The target is a DUF3343 domain-containing protein from Clostridium.

Target sequence: MDKYYILVFNNTHEAMKAESVCKSEKIKPTMMPTPSYITKSCGISLKVDEIQFKNVKELINNEKFTIKSIYLKDKTSYCEVSI

Starting antibody Fv, numbered sequentially along each chain: VH: QVQLTESGPGLVAPSQSLSITCTVSGFSLSDFNVHWVRQPPGKGLEWLVVIESGGNTYYNSALKSRLSISKDNSKSQVFLKMNSLQTDDTAMYYCARLTLETYWGQGTTLTVSS VL: DIELTQSPATLSVTPGDSVSLSCRASQSIYSYLHWYQQKSHESPRLLIKYASTLESGIPSRFSGSGSGTDFTLSINSVETEDFGMYFCQQPYSYPRTFGGGTKLEIK

Backbone model:
Amino acid sequence: MDKYYILVFNNTHEAMKAESVCKSEKIKPTMMPTPSYITKSCGISLKVDEIQFKNVKELINNEKFTIKSIYLKDKTSYCEVSI
Amino acid sequence: QVQLTESGPGLVAPSQSLSITCTVSGFSLSDFNVHWVRQPPGKGLEWLVVIESGGNTYYNSALKSRLSISKDNSKSQVFLKMNSLQTDDTAMYYCARLTLETYWGQGTTLTVSS
Amino acid sequence: DIELTQSPATLSVTPGDSVSLSCRASQSIYSYLHWYQQKSHESPRLLIKYASTLESGIPSRFSGSGSGTDFTLSINSVETEDFGMYFCQQPYSYPRTFGGGTKLEIK
């Protein structure tokens, strides 16, 4: 668990659609509570392994689902990333 | 830079088939979906079909018995075929990359007339 | 299939007026609604994505609002270059669909 990405959403529907789309593409995100330091809206986020993130970016860019923001978690630090 | 360019026959007789090609540059067809959209003269936009980066295809429900789409990633080309053309298939045909950054071709006109 | 109904079909205004264009979906599409502009003999140009996000390079006089089934494109103080066709489009599901369009024309 050295590095992973956190997908943050505006609402629960966005999170559920993202999970459904990822599963249909054989990507296995992990549902997790939105970290408290990320003060955006929805309390549910998706964890995506570093290896799978390229595939997730492709889905977002091709408008299969939408998100609010993405954070890279590296051990104890977080930073917001762009796609 | 990203470009999409349509090329097709221009004029086709009724009951024949349309074949048009979208040639893309500045991106790989293995990474991005490509859509076809048409617009009859003076009318609105009608979505036709998508071929996804991984090869899955989805069609306009009313036209799917007449449409097919394929691509050749190595040639950077997407191919649209439509069978049994009628005069109301006369339109501008666009290919487009409908992504977060959206790109449209200039379109190619198809006229179906005897 | 998700039907998008745009109204009015035509909107005649004077430059400087503010206007609103409507798009209604036949079922909830949440915020999955894009707005396009199309001028004569040109390809469509994306203005607003996901109901309310202004596309890069689009003037701030354009804005979008709504969710669920009812969506609005607003143009604050119409300029002469804004005349043309406006289409809504849903990226919620396949098949993708467009609205029938609203023509914005000079009064």

All structures and binding effects here come from computation, not experiment.

## Variant 1: light-chain loops

VL Y50M + P91W ranks far worse than the starting design. Y50, in CDR-L2, had packed against target T66, while P91, in CDR-L3, only grazed target E63. The variant has no reliable pose, so we can only infer that the lost ring or the bulky tryptophan spoils the fit.

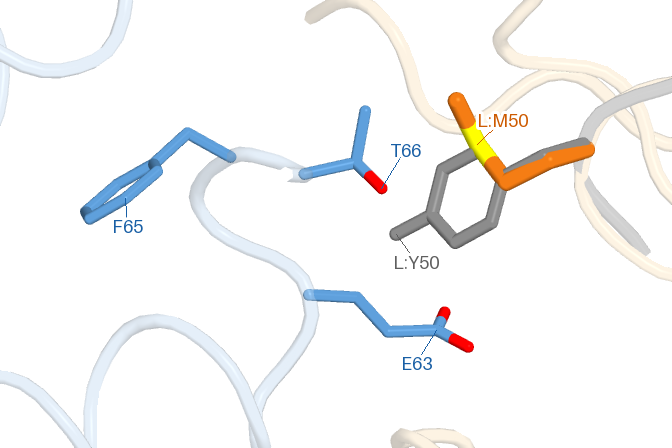
VL Y50M overlaid on the earlier pose near target E63, F65 and T66, with the old side chain gray, the new orange and target residues blue. Each close-up shows one of several predicted models, with close polar atoms joined by dashes; the text follows the consensus of the predictions, so the two can differ.

## Variant 2: CDR-H1 and CDR-H2

With VH F32Y + G54R, predicted affinity rises, and both replacements enter the running best. G54, in CDR-H2, had no steady contact. R54 forms salt bridges with target E25 and E58 and a hydrogen bond to target N55. Position 32, in CDR-H1, makes only glancing contact before and after. A long, positive side chain reaching an acidic patch is the likelier explanation, though neither replacement is tested alone.

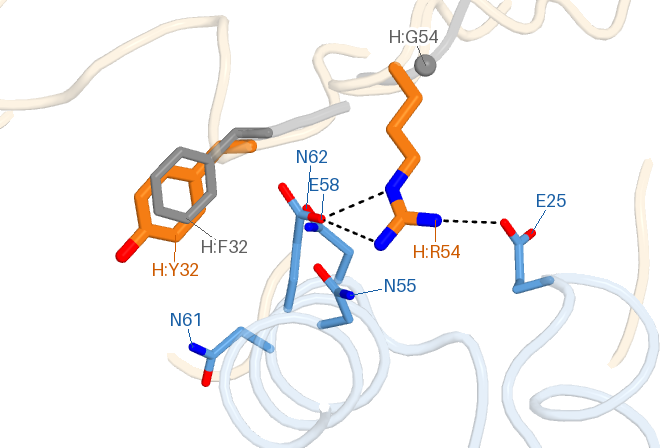
VH G54R and F32Y beside target E25, N55, E58, N61 and N62.

## Variant 3: VH 31 and VL 50

VH D31Y + VL Y50I ranks far below the running best. Y31 keeps the backbone hydrogen bond to target N62 and packs on target E58, relieving the close approach of like charges. However, I50 scarcely reaches target T66, and VL Y32 loses its packing on target K17 and its hydrogen bond to the T66 backbone. The light-chain losses seem to outweigh any local gain.

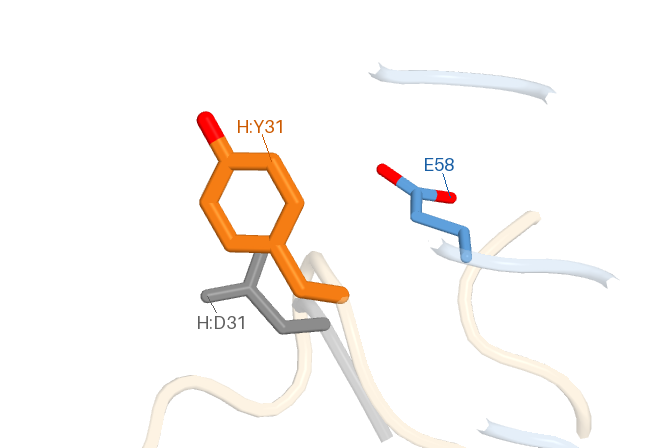
VH D31Y beside target E58.

## Variant 4: conservative side chains

Predicted affinity falls with VH D31E + S53T + VL P91S. E31 retains the backbone bond to target N62 without crowding the charge of target E58. T53 and S91 remain as marginal as their predecessors. Target E63 loses packing from VL H34 and gains it from VL Y50. These small shifts do not clearly explain the decline.

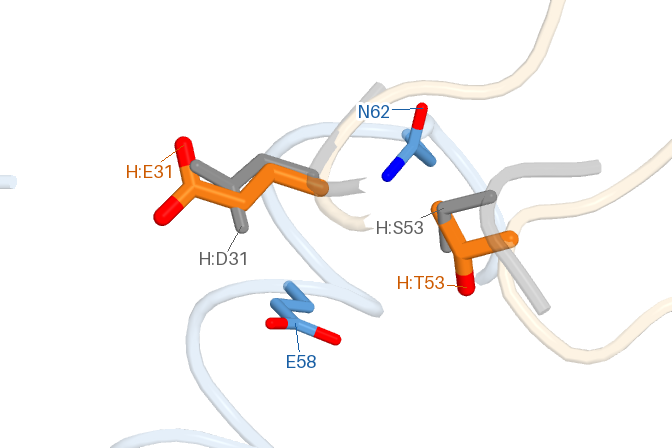
VH D31E and S53T near target E58 and N62.

## Variant 5: moving an arginine

VH R54G + VL I29V + Y94R ranks far worse, and no dependable pose emerges. I29 had no steady contact, and Y94 only brushed target K64. Glycine cannot supply R54's salt bridges to target E25 and E58, and an arginine near K64 could add repulsion.

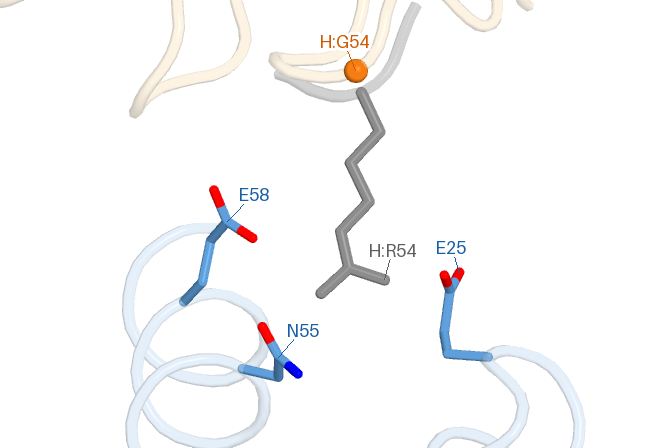
VH R54G overlaid on the earlier pose near target E25, N55 and E58.

## Variant 6: smaller heavy-chain residues

For VH N33S + R54G, predicted affinity drops sharply and the pose is uncertain. Besides removing the arginine, this shortens N33, which packed on target N62 and bonded to it through its own backbone. Serine could keep a backbone bond but offers less packing surface. The starting design did dock with G54, so the missing arginine is probably not the whole explanation.

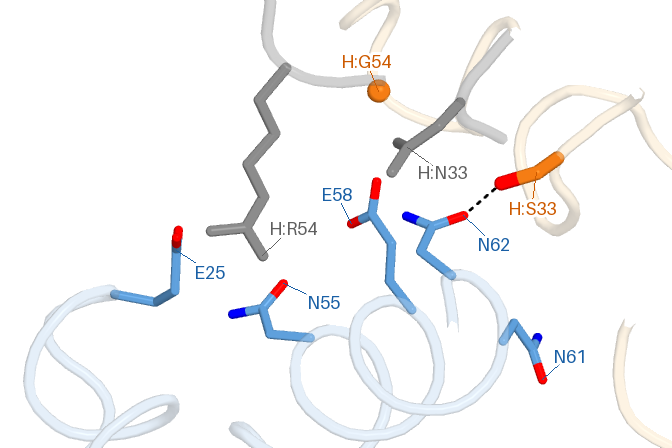
VH R54G and N33S with target E25, N55, E58, N61 and N62.

## Variant 7: charge in CDR-H2

VH S53E + R54E + VL H34Q ranks much worse, with no credible pose. The glutamates enter a loop facing target E25 and E58, where repulsion would be expected to replace R54's attraction. Meanwhile H34, in CDR-L1, had packed on and hydrogen-bonded to target E63, and glutamine may not reproduce that geometry.

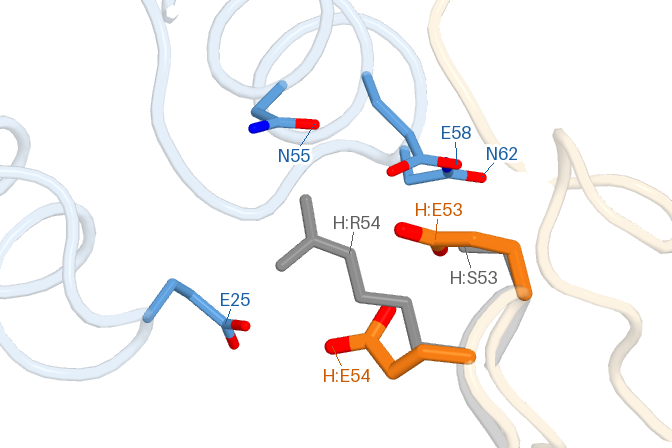
VH R54E and S53E overlaid on the earlier pose near target E25, N55, E58 and N62.

## Variant 8: light-chain tyrosines

VL Y32H + Y50T brings a large fall in predicted affinity. Y32, in CDR-L1, had packed against target K17, F65 and T66 and bonded to the T66 backbone; Y50 also rested on T66. Shorter side chains may leave this surface uncovered, but the pose is too uncertain to tell.

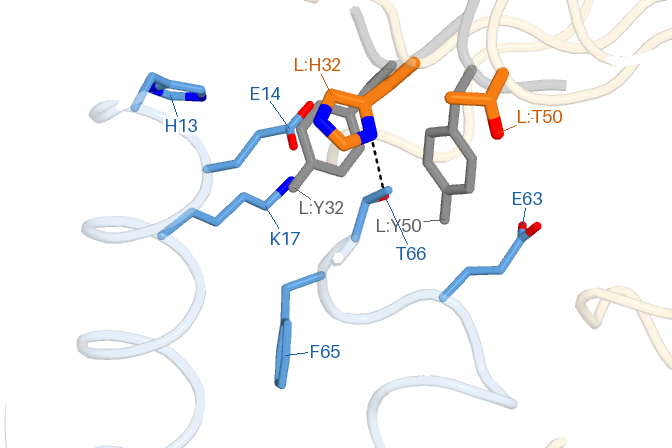
VL Y32H and Y50T with target H13, E14, K17, E63, F65 and T66.

## Variant 9: CDR-H2 and CDR-L1

The combination VH E52Y + S53N + VL Y30N ranks far worse and cannot be placed reliably. Although E52 lay near the like charge of target E25, it formed a salt bridge with target K64, which tyrosine cannot do. Y30 had packed on target H13, whereas S53 made little contact. Losing both the bridge and the ring is a plausible cause.

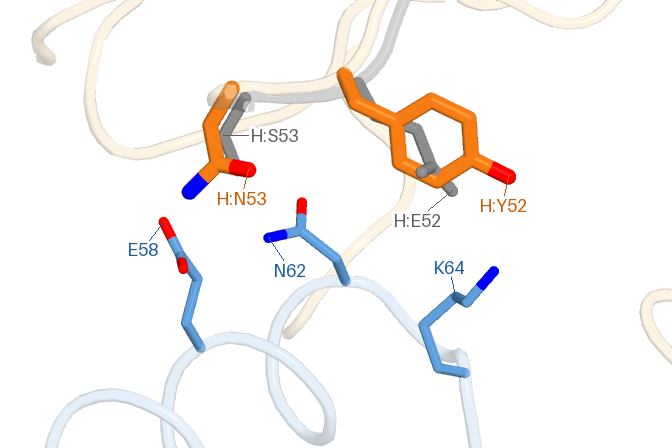
VH E52Y and S53N overlaid on the earlier pose near target E58, N62 and K64.

## Variant 10: across the heavy-chain loops

Predicted affinity falls steeply for VH D31G + S53D + T99I, leaving no trustworthy pose. D31 had bonded through its backbone to target N62, and glycine may loosen that loop. D53 would add negative charge near target E58. In CDR-H3, T99 had packed on target N61 and N62, polar neighbours that may suit isoleucine poorly.

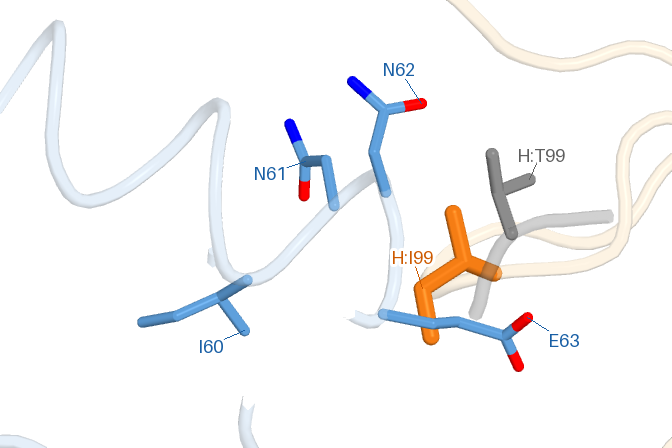
VH T99I near target I60, N61, N62 and E63.

## Variant 11: neighbours in CDR-H1

VH Y32F + N33H ranks far behind the running best, without a convincing pose. Y32 only skimmed target N62, and phenylalanine was tolerated there in the starting design. Suspicion therefore falls on H33, whose ring may not fit where asparagine lay against N62.

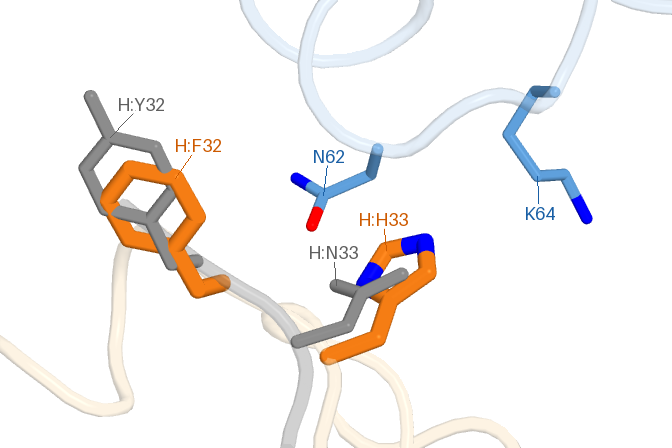
VH N33H and Y32F near target N62 and K64.

## Variant 12: CDR-L1 and CDR-L3

With VL Y30N + Y32H + R96K, the design ranks far worse and its pose is unresolved. The replacements remove the tyrosines that packed on target H13, K17, F65 and T66. R96 had hydrogen-bonded to the backbone of target E63; lysine keeps its charge but has less reach. Any of these could matter.

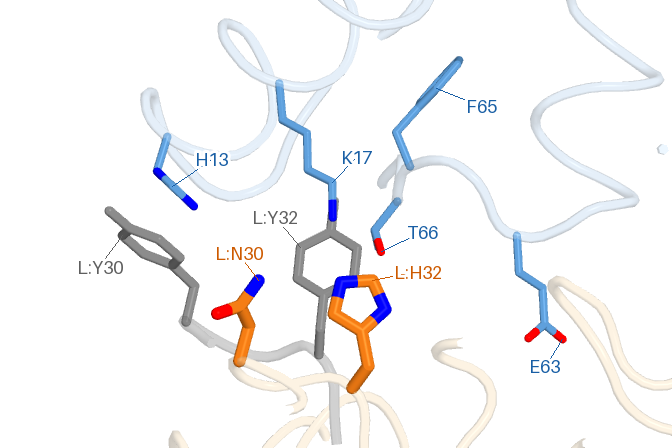
VL Y32H and Y30N with target H13, K17, E63, F65 and T66.

## Variant 13: polar residues in both chains

VH S53T + T99S + VL Y32E ranks better and becomes the running best, carrying all its replacements forward. E32 trades the tyrosine's packing and hydrogen bond for a salt bridge with target K17. T53 packs on and hydrogen-bonds to target E58, which S53 had only grazed. S99 touches target N61 and N62 more lightly than T99 did.

Elsewhere, VL Y50 gains a hydrogen bond to target E63, VH D31 no longer crowds E58, and VL Y92 stops packing on K17. The new polar contacts plausibly outweigh the lost packing, but no single replacement can take the credit. S53T made no such contacts in variant 4, so its effect appears to depend on context.

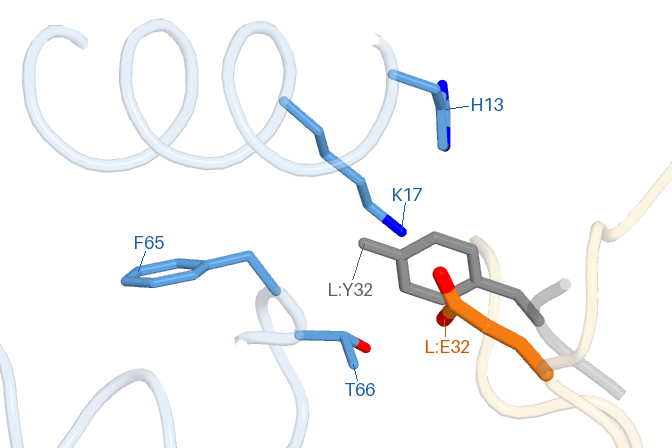
VL Y32E with target H13, K17, F65 and T66.

## Variant 14: shorter side chains

Against the new running best, VH E52D + VL Y50S lowers predicted affinity. E52 had packed on target K64 and formed a salt bridge with it; D52 makes no steady contact. S50 loses the hydrogen bond to target E63 and only brushes T66. Both keep their functional group yet seem too short to deliver it.

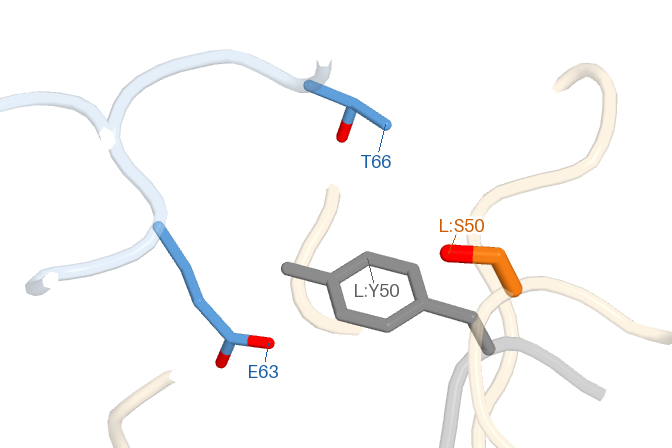
VL Y50S near target E63 and T66.

## Variant 15: large side chains

VH Y32R + VL Y30I + Y50W ranks far worse, and the pose shifts. R32, replacing a marginal tyrosine, hydrogen-bonds to target N61 and the backbone of target I83. I30 still packs on target H13. W50 packs on target T66 but gives up the bond to E63.

VH N33 gains contacts with E63 and the N62 backbone, while the bonds from the VH D31 and N33 backbones to N62 disappear. The new contacts apparently do not make up for the disturbed arrangement.

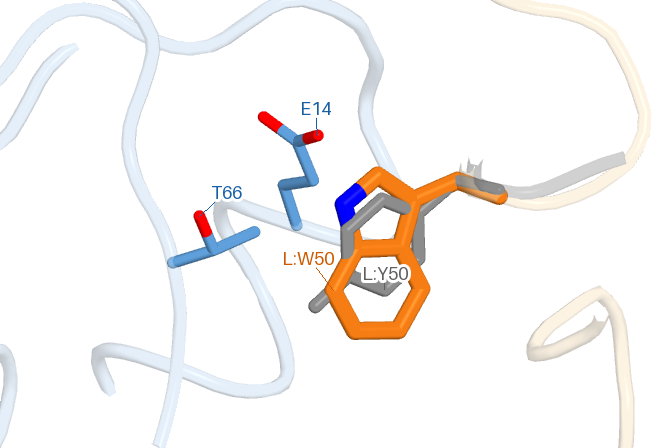
VL Y50W near target E14 and T66, with the old binder overlaid on the new pose.

## The resulting design

Variant 13 is the overall best. It carries VH F32Y + S53T + G54R + T99S + VL Y32E, ranks far better than the start and has a confidently predicted interface.

Final sequence: VH: QVQLTESGPGLVAPSQSLSITCTVSGFSLSDYNVHWVRQPPGKGLEWLVVIETRGNTYYNSALKSRLSISKDNSKSQVFLKMNSLQTDDTAMYYCARLSLETYWGQGTTLTVSS VL: DIELTQSPATLSVTPGDSVSLSCRASQSIYSELHWYQQKSHESPRLLIKYASTLESGIPSRFSGSGSGTDFTLSINSVETEDFGMYFCQQPYSYPRTFGGGTKLEIK

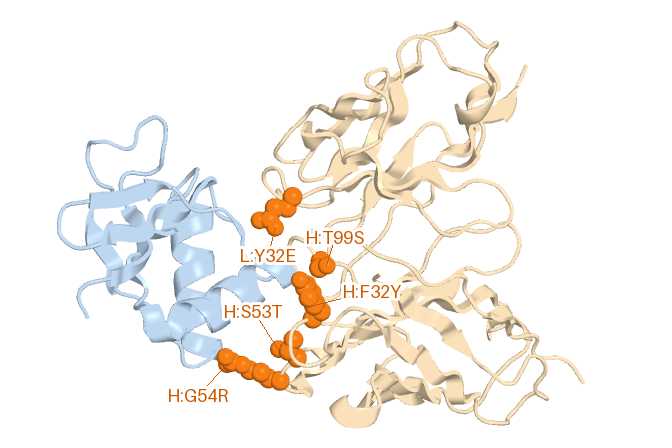
The whole final complex, with the target pale blue, the binder pale orange and side chains differing from the start as orange spheres.

The predictions favor charged side chains with enough reach: VH R54 for target E25, VH E52 for target K64 and VL E32 for target K17. Nearby, the small polar VH T53 meets target E58.

They also favor preserving the hydrogen bonds along target N61 to E63. VH L100 packs on I60 and N61 and pairs backbones with N61, while the backbones of VH D31 and N33 hold N62. VL H34, Y50 and R96 supply polar groups to E63. At target H13, VL Y30 and Y92 provide aromatic packing, and the Y92 backbone bonds to K17.

The changes to avoid appear to be acids at VH 53 or 54, loss of R54, and replacement of VH N33, VH E52 or VL Y50. Every alternative to Y50 belongs to a variant that ranks worse. Because replacements always come in groups, these preferences remain inferences.